Biochemist: The target is an ABC transporter domain-containing protein.

Target sequence: MIRIEQLNYAYGHKQVLKNIDLAFPKNQFSVILGRNGCGKSTLFKLMAGLEPIEQGCVCYAGRSLASFKGKERAALLGFLPQFHKTVFPFLVKDVVITGRAAFSRFRPSAEDWARVDQALIDLDIEHLKERPYTELSGGERQLVMIARILVQAPQVILLDEPTNHLDVYYQSYLMKKLRQLSRQNFTVIAIMHDPNLAFLFADELFFMREHQVIRPDNKARITDPKFLKSVYDVEFHEAMIKDKTIVIPDHSWL

Starting minibinder sequence: SEVVFVQAEGENIAVDIKPSDSPSGYEVFVITGGKFVVAEEFEIDGNIVRAIYKDEVDGKYKTREIVVNIPTSEVLSYKLLEESN

Here is the predicted structure of the unmutated complex.
């Protein structure tokens, strides 16, 4: 279980997180939803240990994040950030093997390479192993970066907008893989702004607005257009596709 | 933890900054030529990481310095400091 208790964060005088209380279930796929700028990425940086926690607590399996160091932290959590520009002509296998750096001295072992192969197999990208990373599509690159996290064998995987800028095929494909990972003893947490992918694939949904967690009045009504308006400031219509609810922005205001 | 992938003088280099138990709170790894090398010395100054490491090629050790800008993946300096048998 991952617990966040009374977490506060300010950048200078600007409050960015206000009394955050969250609990994420073990071995499930959780998604945090909200508008850009509501504090989601700052929350993830704190959960990943990229910023110091000065007010409140972030705890993994009953222990403070600060108590995890070195390879113990690499075995605890892996983090996929929202965006960074990199230009590098590495082969896919060489990108993925870098996830083993905390566990190996001097050179990758045969076990390290076996973990690379298994991670590529688990994501159905073993055919990319010998390809230059720079030749890959955005979706393929995203899967390679997730493979680099998988070779750490972390308990928790944090993903900051992992479907952003992907085409429809890779959005669905990636969400399926993240859900499958949660069934394989990973705890998977993603932040997203698109509610429909989250409604279709996530086990648990959390919402943020204006630097705080907000909750619907009724958990069974999580797709309620009135609640979603309070999250996104947009009117929605519900639609049913088979057994699943999706939401469509109300275009009547055009 | 952050990793920067760069190319310097035709070599593919990854610089990986990880939290650790060390007095600085970090370790810096340099991945090059299929090797994981712990930087002997490093400095982290805002977005800039300077790392000094030993690279082994054909039984010879080279001490190198690499300086990278993390957000841009830009190599600011790449130097051979020392070479020995």
């Amino acid at each position: 279980m991952i617990r966040i208790e009374q977490l506060n964060y300010a950048y200078g005088h600007k409050q960015v997180l206000k009394n955050i209380d969250l609990a994420f279930p073990k071995n499930q796929f959780s998604v945090i939803l909200g508008r850009n700028g509501c504090g989601k990425s700052t929350l993830f940086k704190l959960m990943a240990g990229l910023e110091p926690i000065e007010q409140g607590c972030v705890c993994y399996a009953g222990r403070s994040l600060a108590s995890f160091k070195g390879k113990e932290r690499a075995a605890l959590l892996g983090f996929l950030p929202q965006f960074h520009k990199t230009v590098f002509p590495f082969l896919v296998k060489d990108v993925v093997i870098t996830g083993r750096a905390a566990f190996s001295r001097f050179r990758p072992s045969a076990e390290d390479w076996a973990r690379v192969d298994q991670a590529l197999i688990d994501l159905d990208i073993e055919h990319l192993k010998e390809r230059p990373y720079t030749e890959l599509s955005g979706g393929e690159r995203q899967l390679v970066m997730i493979a680099r996290i998988l070779v750490q064998a972390p308990q928790v995987i944090l993903l900051d907008e992992p479907t952003n800028h992907l085409d429809v095929y890779y959005q669905s494909y990636l969400m399926k893989k993240l859900r499958q990972l949660s069934r394989q003893n990973f705890t998977v947490i993603a932040i997203m702004h698109d509610p429909n992918l989250a409604f279709l694939f996530a086990d648990e949904l959390f919402f943020m607005r204006e630097h705080q967690v907000i909750r619907p009045d009724n958990k069974a009504r999580i797709t309620d257009p009135k609640f979603l308006k309070s999250v996104y400031d947009v009117e929605f219509h519900e639609a049913m596709i088979k057994d699943k609810t999706i939401v469509i922005p109300d275009h009547s205001w055009l | 933890s952050e990793v920067v992938f760069v190319q310097a003088e035709g070599e593919n280099i990854a610089v990986d900054i990880k939290p650790s138990d060390s007095p600085s709170g970090y370790e810096v790894f340099v991945i090059t030529g299929g090797k994981f090398v712990v930087a002997e010395e490093f400095e982290i100054d805002g977005n800039i990481v300077r790392a000094i490491y030993k690279d082994e090629v054909d039984g010879k050790y080279k001490t190198r310095e690499i300086v990278v800008n993390i957000p841009t993946s830009e190599v600011l300096s790449y130097k051979l400091l020392e070479e020995s048998n």

Structural biologist: Every structure and every verdict on binding here is computed, not measured.

Biochemist: The first mutant is F36→Y. What does the binder's F36 touch, and how does tyrosine compare?

Structural biologist: F36, in strand 4, nestles against the target's I97, R100, A101, S104 and P108, and shares a backbone hydrogen bond with target F106. Predicted affinity falls with tyrosine. The mutant has no reliable placement on the target, so I can only infer that the added hydroxyl is hard to accommodate there.

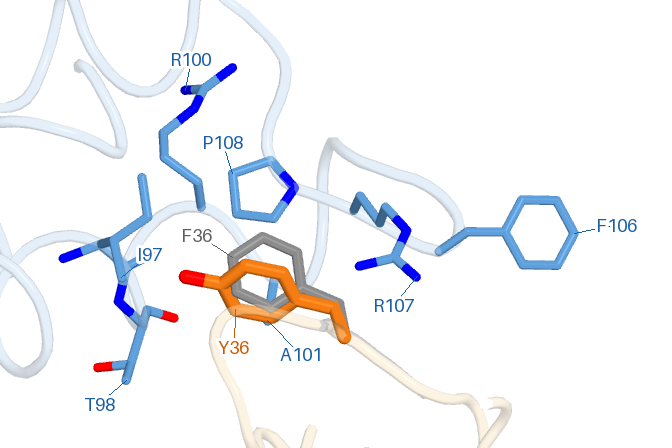
F36→Y laid onto the starting pose near target I97, R100, A101 and F106, with the old side chain gray, the new one orange and target residues blue. In every panel, a dashed line is a polar contact in that particular model; the text counts only contacts that most of the models share.

Biochemist: What about A14→W, in the binder's strand 2?

Structural biologist: The alanine just grazes target F90 and T98. Tryptophan is expected to hurt. No convincing bound arrangement emerges, perhaps because the bulky indole needs more room than a methyl group leaves.

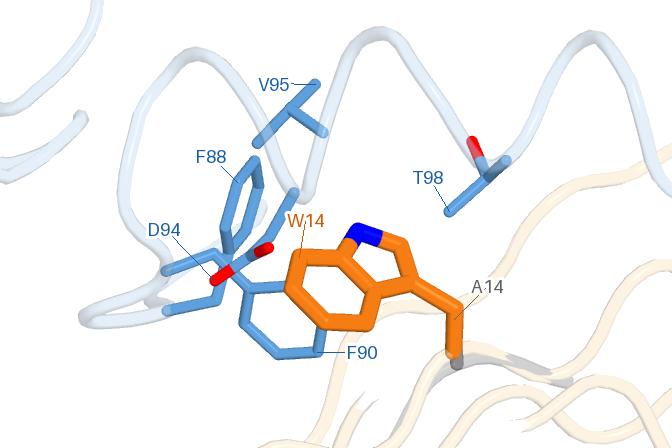
A14→W overlaid on the starting pose, with target F88, F90, V95 and T98.

Biochemist: And F29→H, in strand 3?

Structural biologist: The binder's F29 rests on target A101 and A102. Histidine is predicted to diminish binding, and its contacts are uncertain. It may give up nonpolar contact without reaching a hydrogen-bond partner in return.

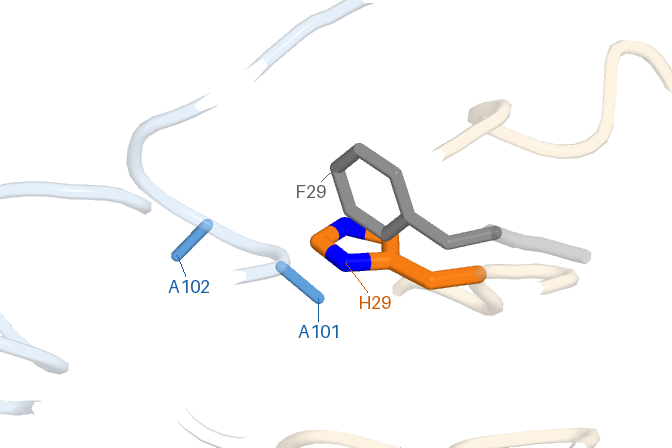
F29→H beside target A101 and A102.

Biochemist: Back at binder position 36, what does F36→W do?

Structural biologist: It enlarges the ring lying among target I97, R100, A101, S104 and P108. The mutation is predicted to be harmful. The complex cannot be modelled with confidence, but together with tyrosine this suggests a pocket with little space beyond what phenylalanine fills.

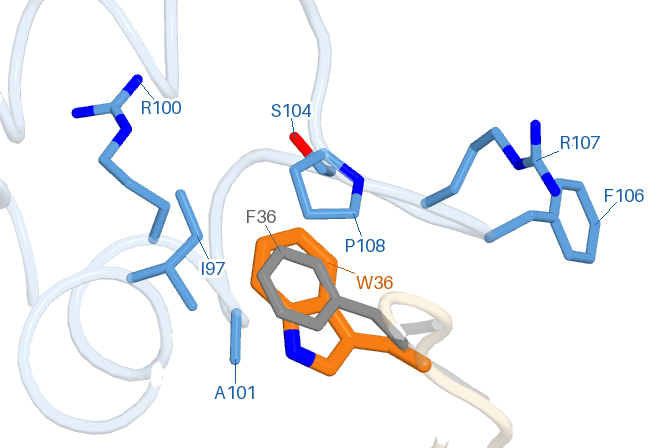
F36→W among target I97, R100, A101, S104 and P108.

Biochemist: How does N12→Y fare?

Structural biologist: N12, in the binder's strand 2, lies against target P89 and F90. With tyrosine, predicted affinity falls. An aromatic ring might seem a natural partner for those residues, but no dependable pose supports that, and it may simply be too large.

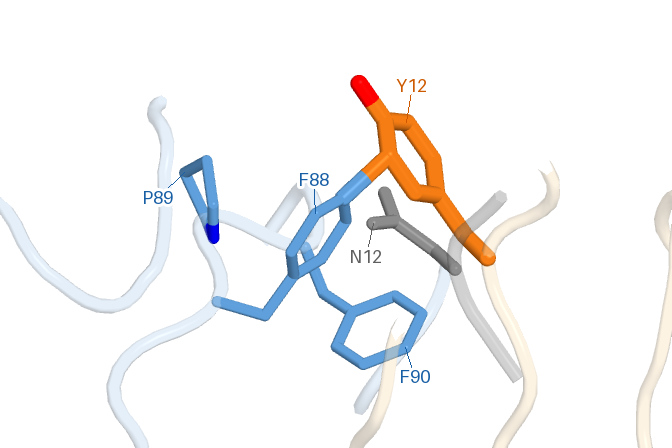
N12→Y near target F88, P89 and F90.

Biochemist: And N12→L, at the same position?

Structural biologist: Leucine is closer in size to the asparagine that meets target P89 and F90. It too is expected to hurt, and the binding geometry is unresolved. Both replacements remove the amide, so polarity may matter here as well as size.

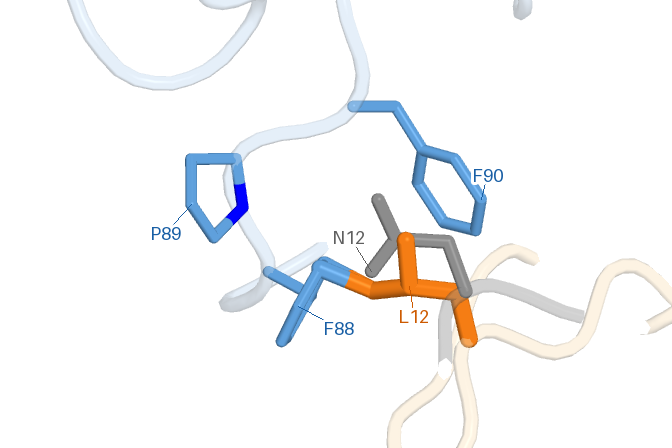
N12→L with target F88, P89 and F90.

Biochemist: What happens with S20→E, in a binder loop?

Structural biologist: The serine only brushes target K69 and G70. Glutamate is predicted to diminish binding. One might have expected attraction to the lysine, but there is no trustworthy pose, and the serine's faint contacts don't explain the loss.

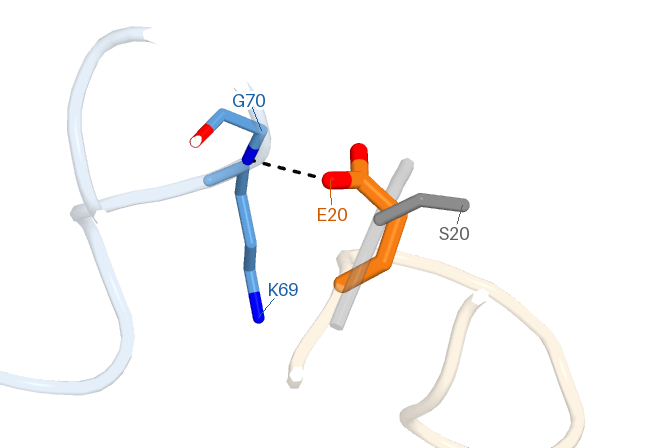
S20→E beside target K69 and G70.

Biochemist: What about its neighbour, P19→D?

Structural biologist: P19, in the binder's strand 2, leans on target R73 and makes a backbone hydrogen bond with target G70. Aspartate is predicted to be harmful, so the starting design remains the parent sequence. The new contacts are unclear, but proline's rigid ring may hold the backbone in a shape that suits this edge of the site.

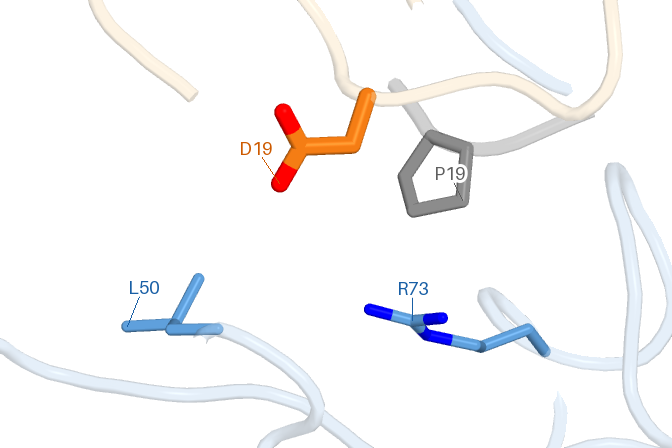
P19→D with target L50 and R73.

Biochemist: How does P71→E compare?

Structural biologist: P71 sits in a binder loop and has no consistent contact with the target. Predicted affinity rises, and this mutant becomes the parent sequence. The glutamate makes only glancing contact with target K85. Charge attraction or a more relaxed loop could contribute, though so slight a contact cannot settle the reason.

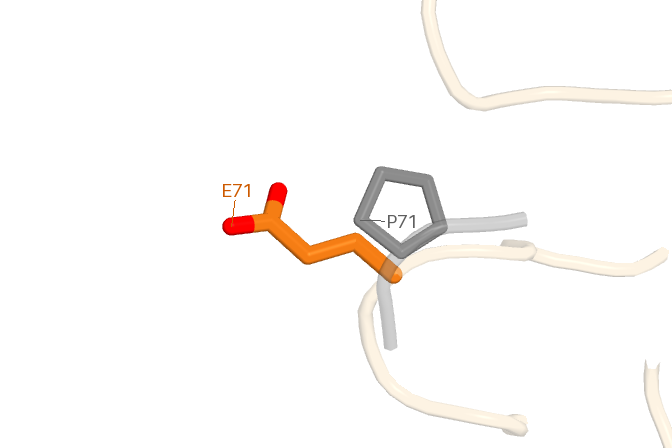
P71→E on the binder, with no target residue near enough to be drawn.

Biochemist: With that carried forward, what does F5→D do?

Structural biologist: F5, in the binder's strand 1, presses against target F90, V95 and T98. Predicted affinity falls steeply with aspartate. No credible complex is obtained, probably because a short, charged side chain both vacates a largely hydrophobic patch and is costly to bury.

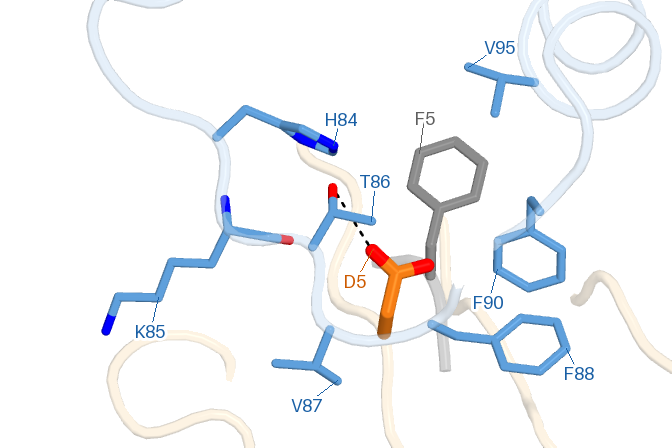
F5→D near target V87, F88, F90 and V95.

Biochemist: And F36→L?

Structural biologist: In the parent sequence, F36 still occupies the pocket formed by target I97, R100, A101, S104 and P108. Leucine is expected to hurt badly, and the binder's placement becomes uncertain. With larger rings also disfavored, the pocket seems to need phenylalanine's size and flat shape, beyond hydrophobicity alone.

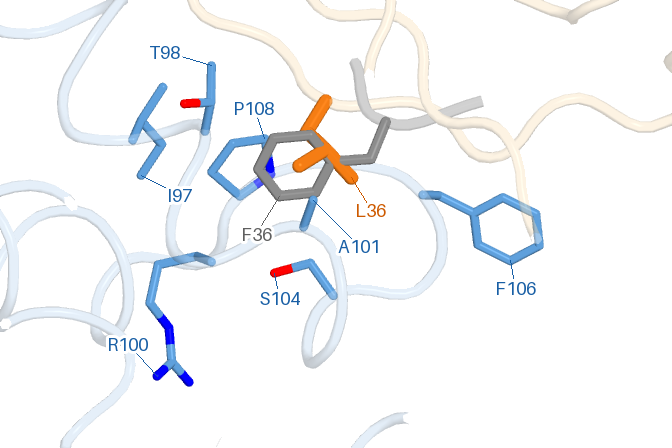
F36→L among target I97, R100, A101, S104 and P108.

Biochemist: What is the prediction for Q7→M, in strand 1?

Structural biologist: The binder's Q7 contacts target F88 in the current parent sequence. Methionine is predicted to be very harmful, with no reliable pose to inspect. Glutamine's polar tip may suit a partly exposed position, but its contact doesn't account for so large a loss.

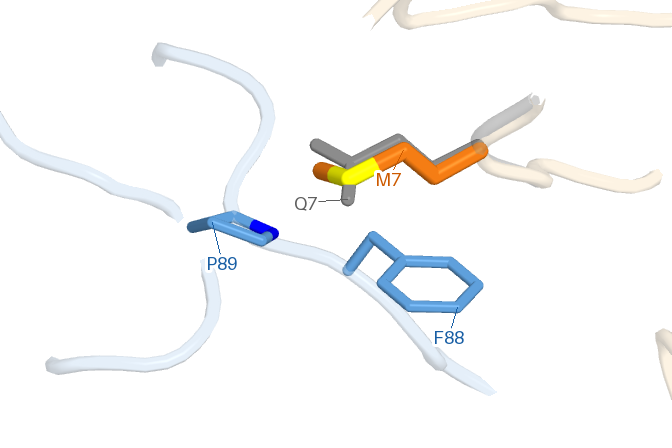
Q7→M laid onto the parent's pose, beside target F88 and P89.

Biochemist: What about F29→K?

Structural biologist: Here the binder's F29 lies against target A101. Lysine is predicted to boost binding and joins the parent sequence. It keeps that contact and adds hydrogen bonds to the backbone of target A101 and S104. Elsewhere, binder D16 meets target A101, while binder Q7 leaves target F88. Lysine's long, flexible chain can probably deliver its amino group to carbonyls near the end of the target's helix, which the shorter histidine may not reach.

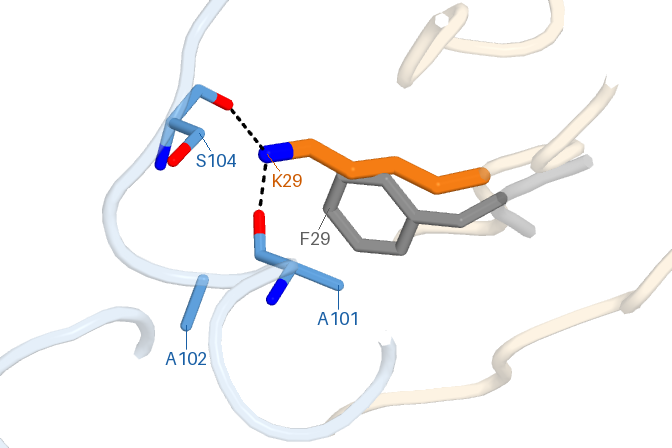
F29→K with target A101, A102 and S104.

Biochemist: How does S20→L turn out?

Structural biologist: In this parent sequence, the loop serine has no persistent target contact. Leucine is predicted to be harmless but no real help, so serine stays. The new side chain just skims target G70, presumably burying too little surface to matter.

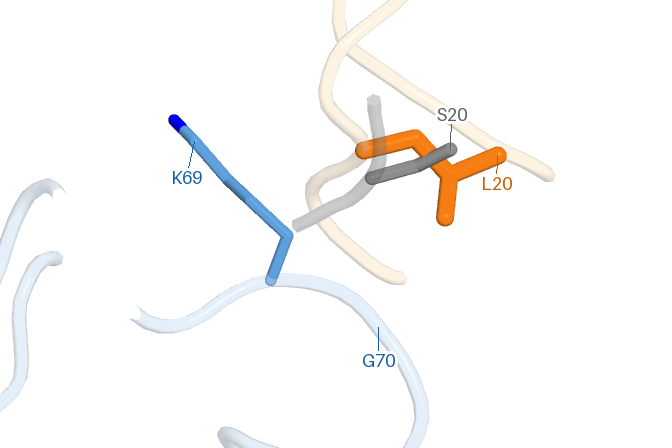
S20→L near target K69 and G70.

Biochemist: And V37→L, in strand 4?

Structural biologist: The binder's V37 does not regularly touch the target. Leucine is predicted to be helpful and is carried forward. It settles against target F106, while binder F5 gains contact with target V87 and binder Q7 returns to target F88. The extra carbon plausibly provides the reach needed to meet the aromatic ring.

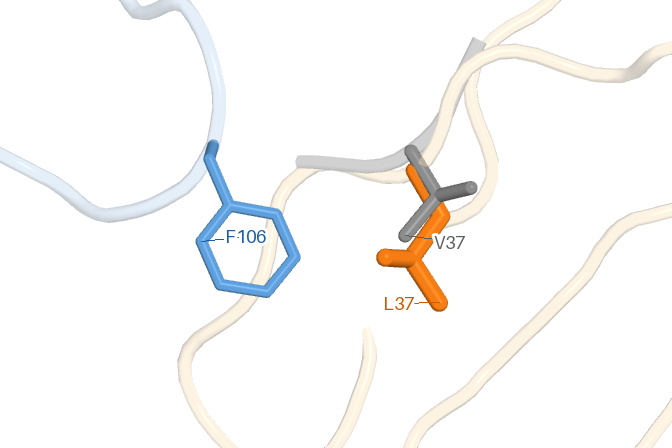
V37→L beside target F106.

Biochemist: What does K18→V do in strand 2?

Structural biologist: The binder's K18 rests against target A102. With valine, predicted affinity rises, and the mutation enters the parent sequence. Valine only lightly touches target A101 and A102. Binder P19 trades its hydrogen bond to target G70 for packing, and binder K29 gains packing against target A101. Binder D16 loses its contact with that alanine, and binder N12 its hydrogen bond to the backbone of target P89. These mixed shifts give no clear explanation, though valine favors strands and removes a positive charge near a lysine- and arginine-rich surface.

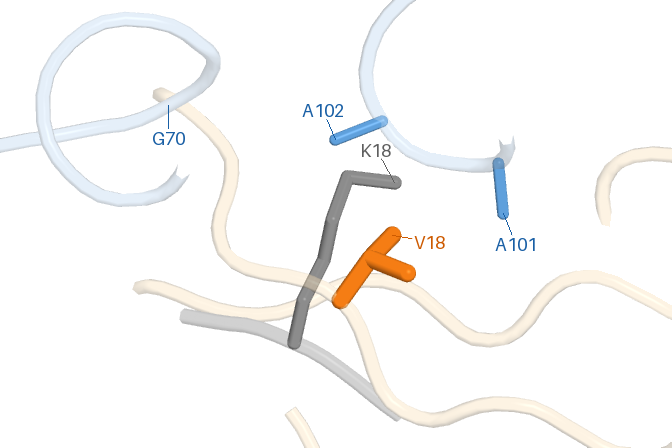
K18→V with target G70, A101 and A102.

Biochemist: How about I31→K, in strand 3?

Structural biologist: The binder's I31 sits against target T98. Lysine is predicted to diminish binding sharply. It contacts target I97 instead, binder F36 gains target T98 but loses target R100, and binder E2 parts from target L50. A charge beside the hydrophobic centre is probably costly to bury and may disturb the seating of the nearby phenylalanine.

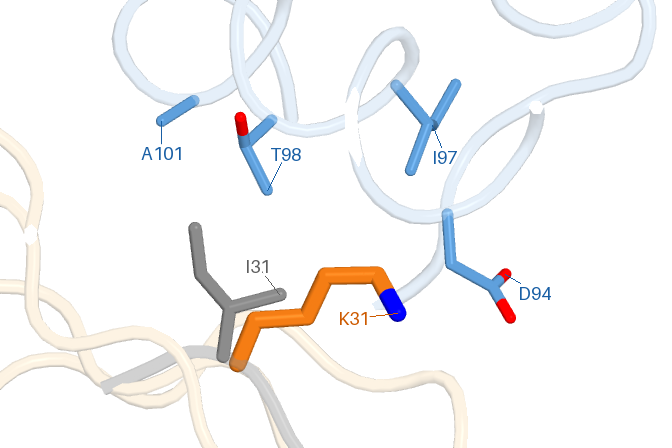
I31→K near target D94, I97, T98 and A101.

Biochemist: And A14→L?

Structural biologist: The binder's A14 again has only marginal contact with target F90 and T98. Leucine is expected to hurt a great deal. It makes fuller contact with target T98, but binder F5 loses its own contact there. As with tryptophan, crowding is the likely problem: the alanine seems to leave room that a neighbour needs.

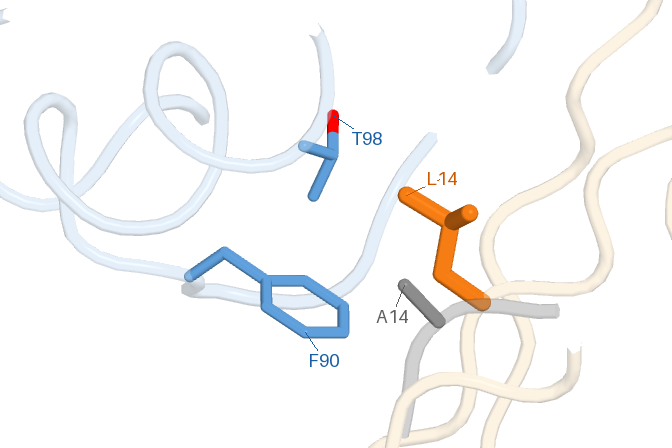
A14→L beside target F90 and T98.

Biochemist: Which design comes out best overall?

Structural biologist: The one carrying K18→V/F29→K/V37→L/P71→E. Its predicted affinity is far above that of the start, and its interface is modelled with confidence.

Final sequence: SEVVFVQAEGENIAVDIVPSDSPSGYEVKVITGGKFLVAEEFEIDGNIVRAIYKDEVDGKYKTREIVVNIETSEVLSYKLLEESN

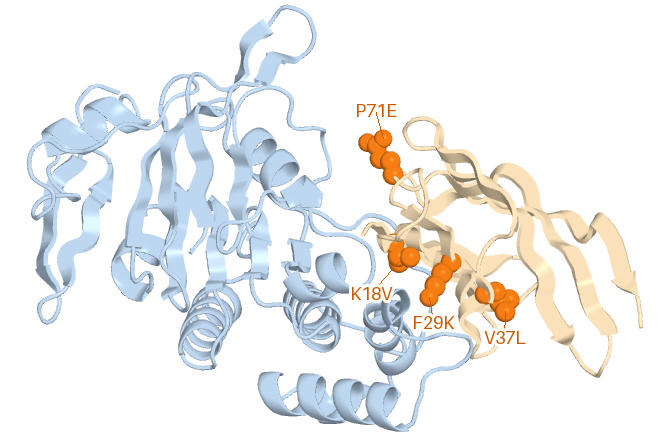
The whole final complex, with the target pale blue, the binder pale orange and side chains that differ from the start as orange spheres.

Biochemist: So what does this target want from a binder?

Structural biologist: The predictions favor a hydrophobic centre built on phenylalanines. Binder F5 lies against target V87, F90, V95 and T98, while binder F36 fits among target I97, R100, A101, S104 and P108 and pairs its backbone with target F106. Aliphatic side chains support them, with binder I31 on target T98 and binder L37 on target F106.

Around that centre, they favor a long hydrogen-bond donor, lysine, at binder position 29 to reach the backbone of target A101 and S104. The binder's Q7 and N12 are best left as amides beside target F88 and F90, and its P19 as proline against target G70 and R73. Binder D16 forms a modelled salt bridge with target R148, though no mutant tests it. Valine at binder position 18 and glutamate at 71 are preferred for less certain reasons.

On the binder, the predictions argue against aspartate at 5 or 19, lysine at 31, glutamate at 20, histidine at 29, bulk at 14, and even close substitutes for phenylalanine at 36. Added hydrophobic bulk is expected to help where it reaches an open surface, as at 37, and to hurt where it appears to crowd an existing contact.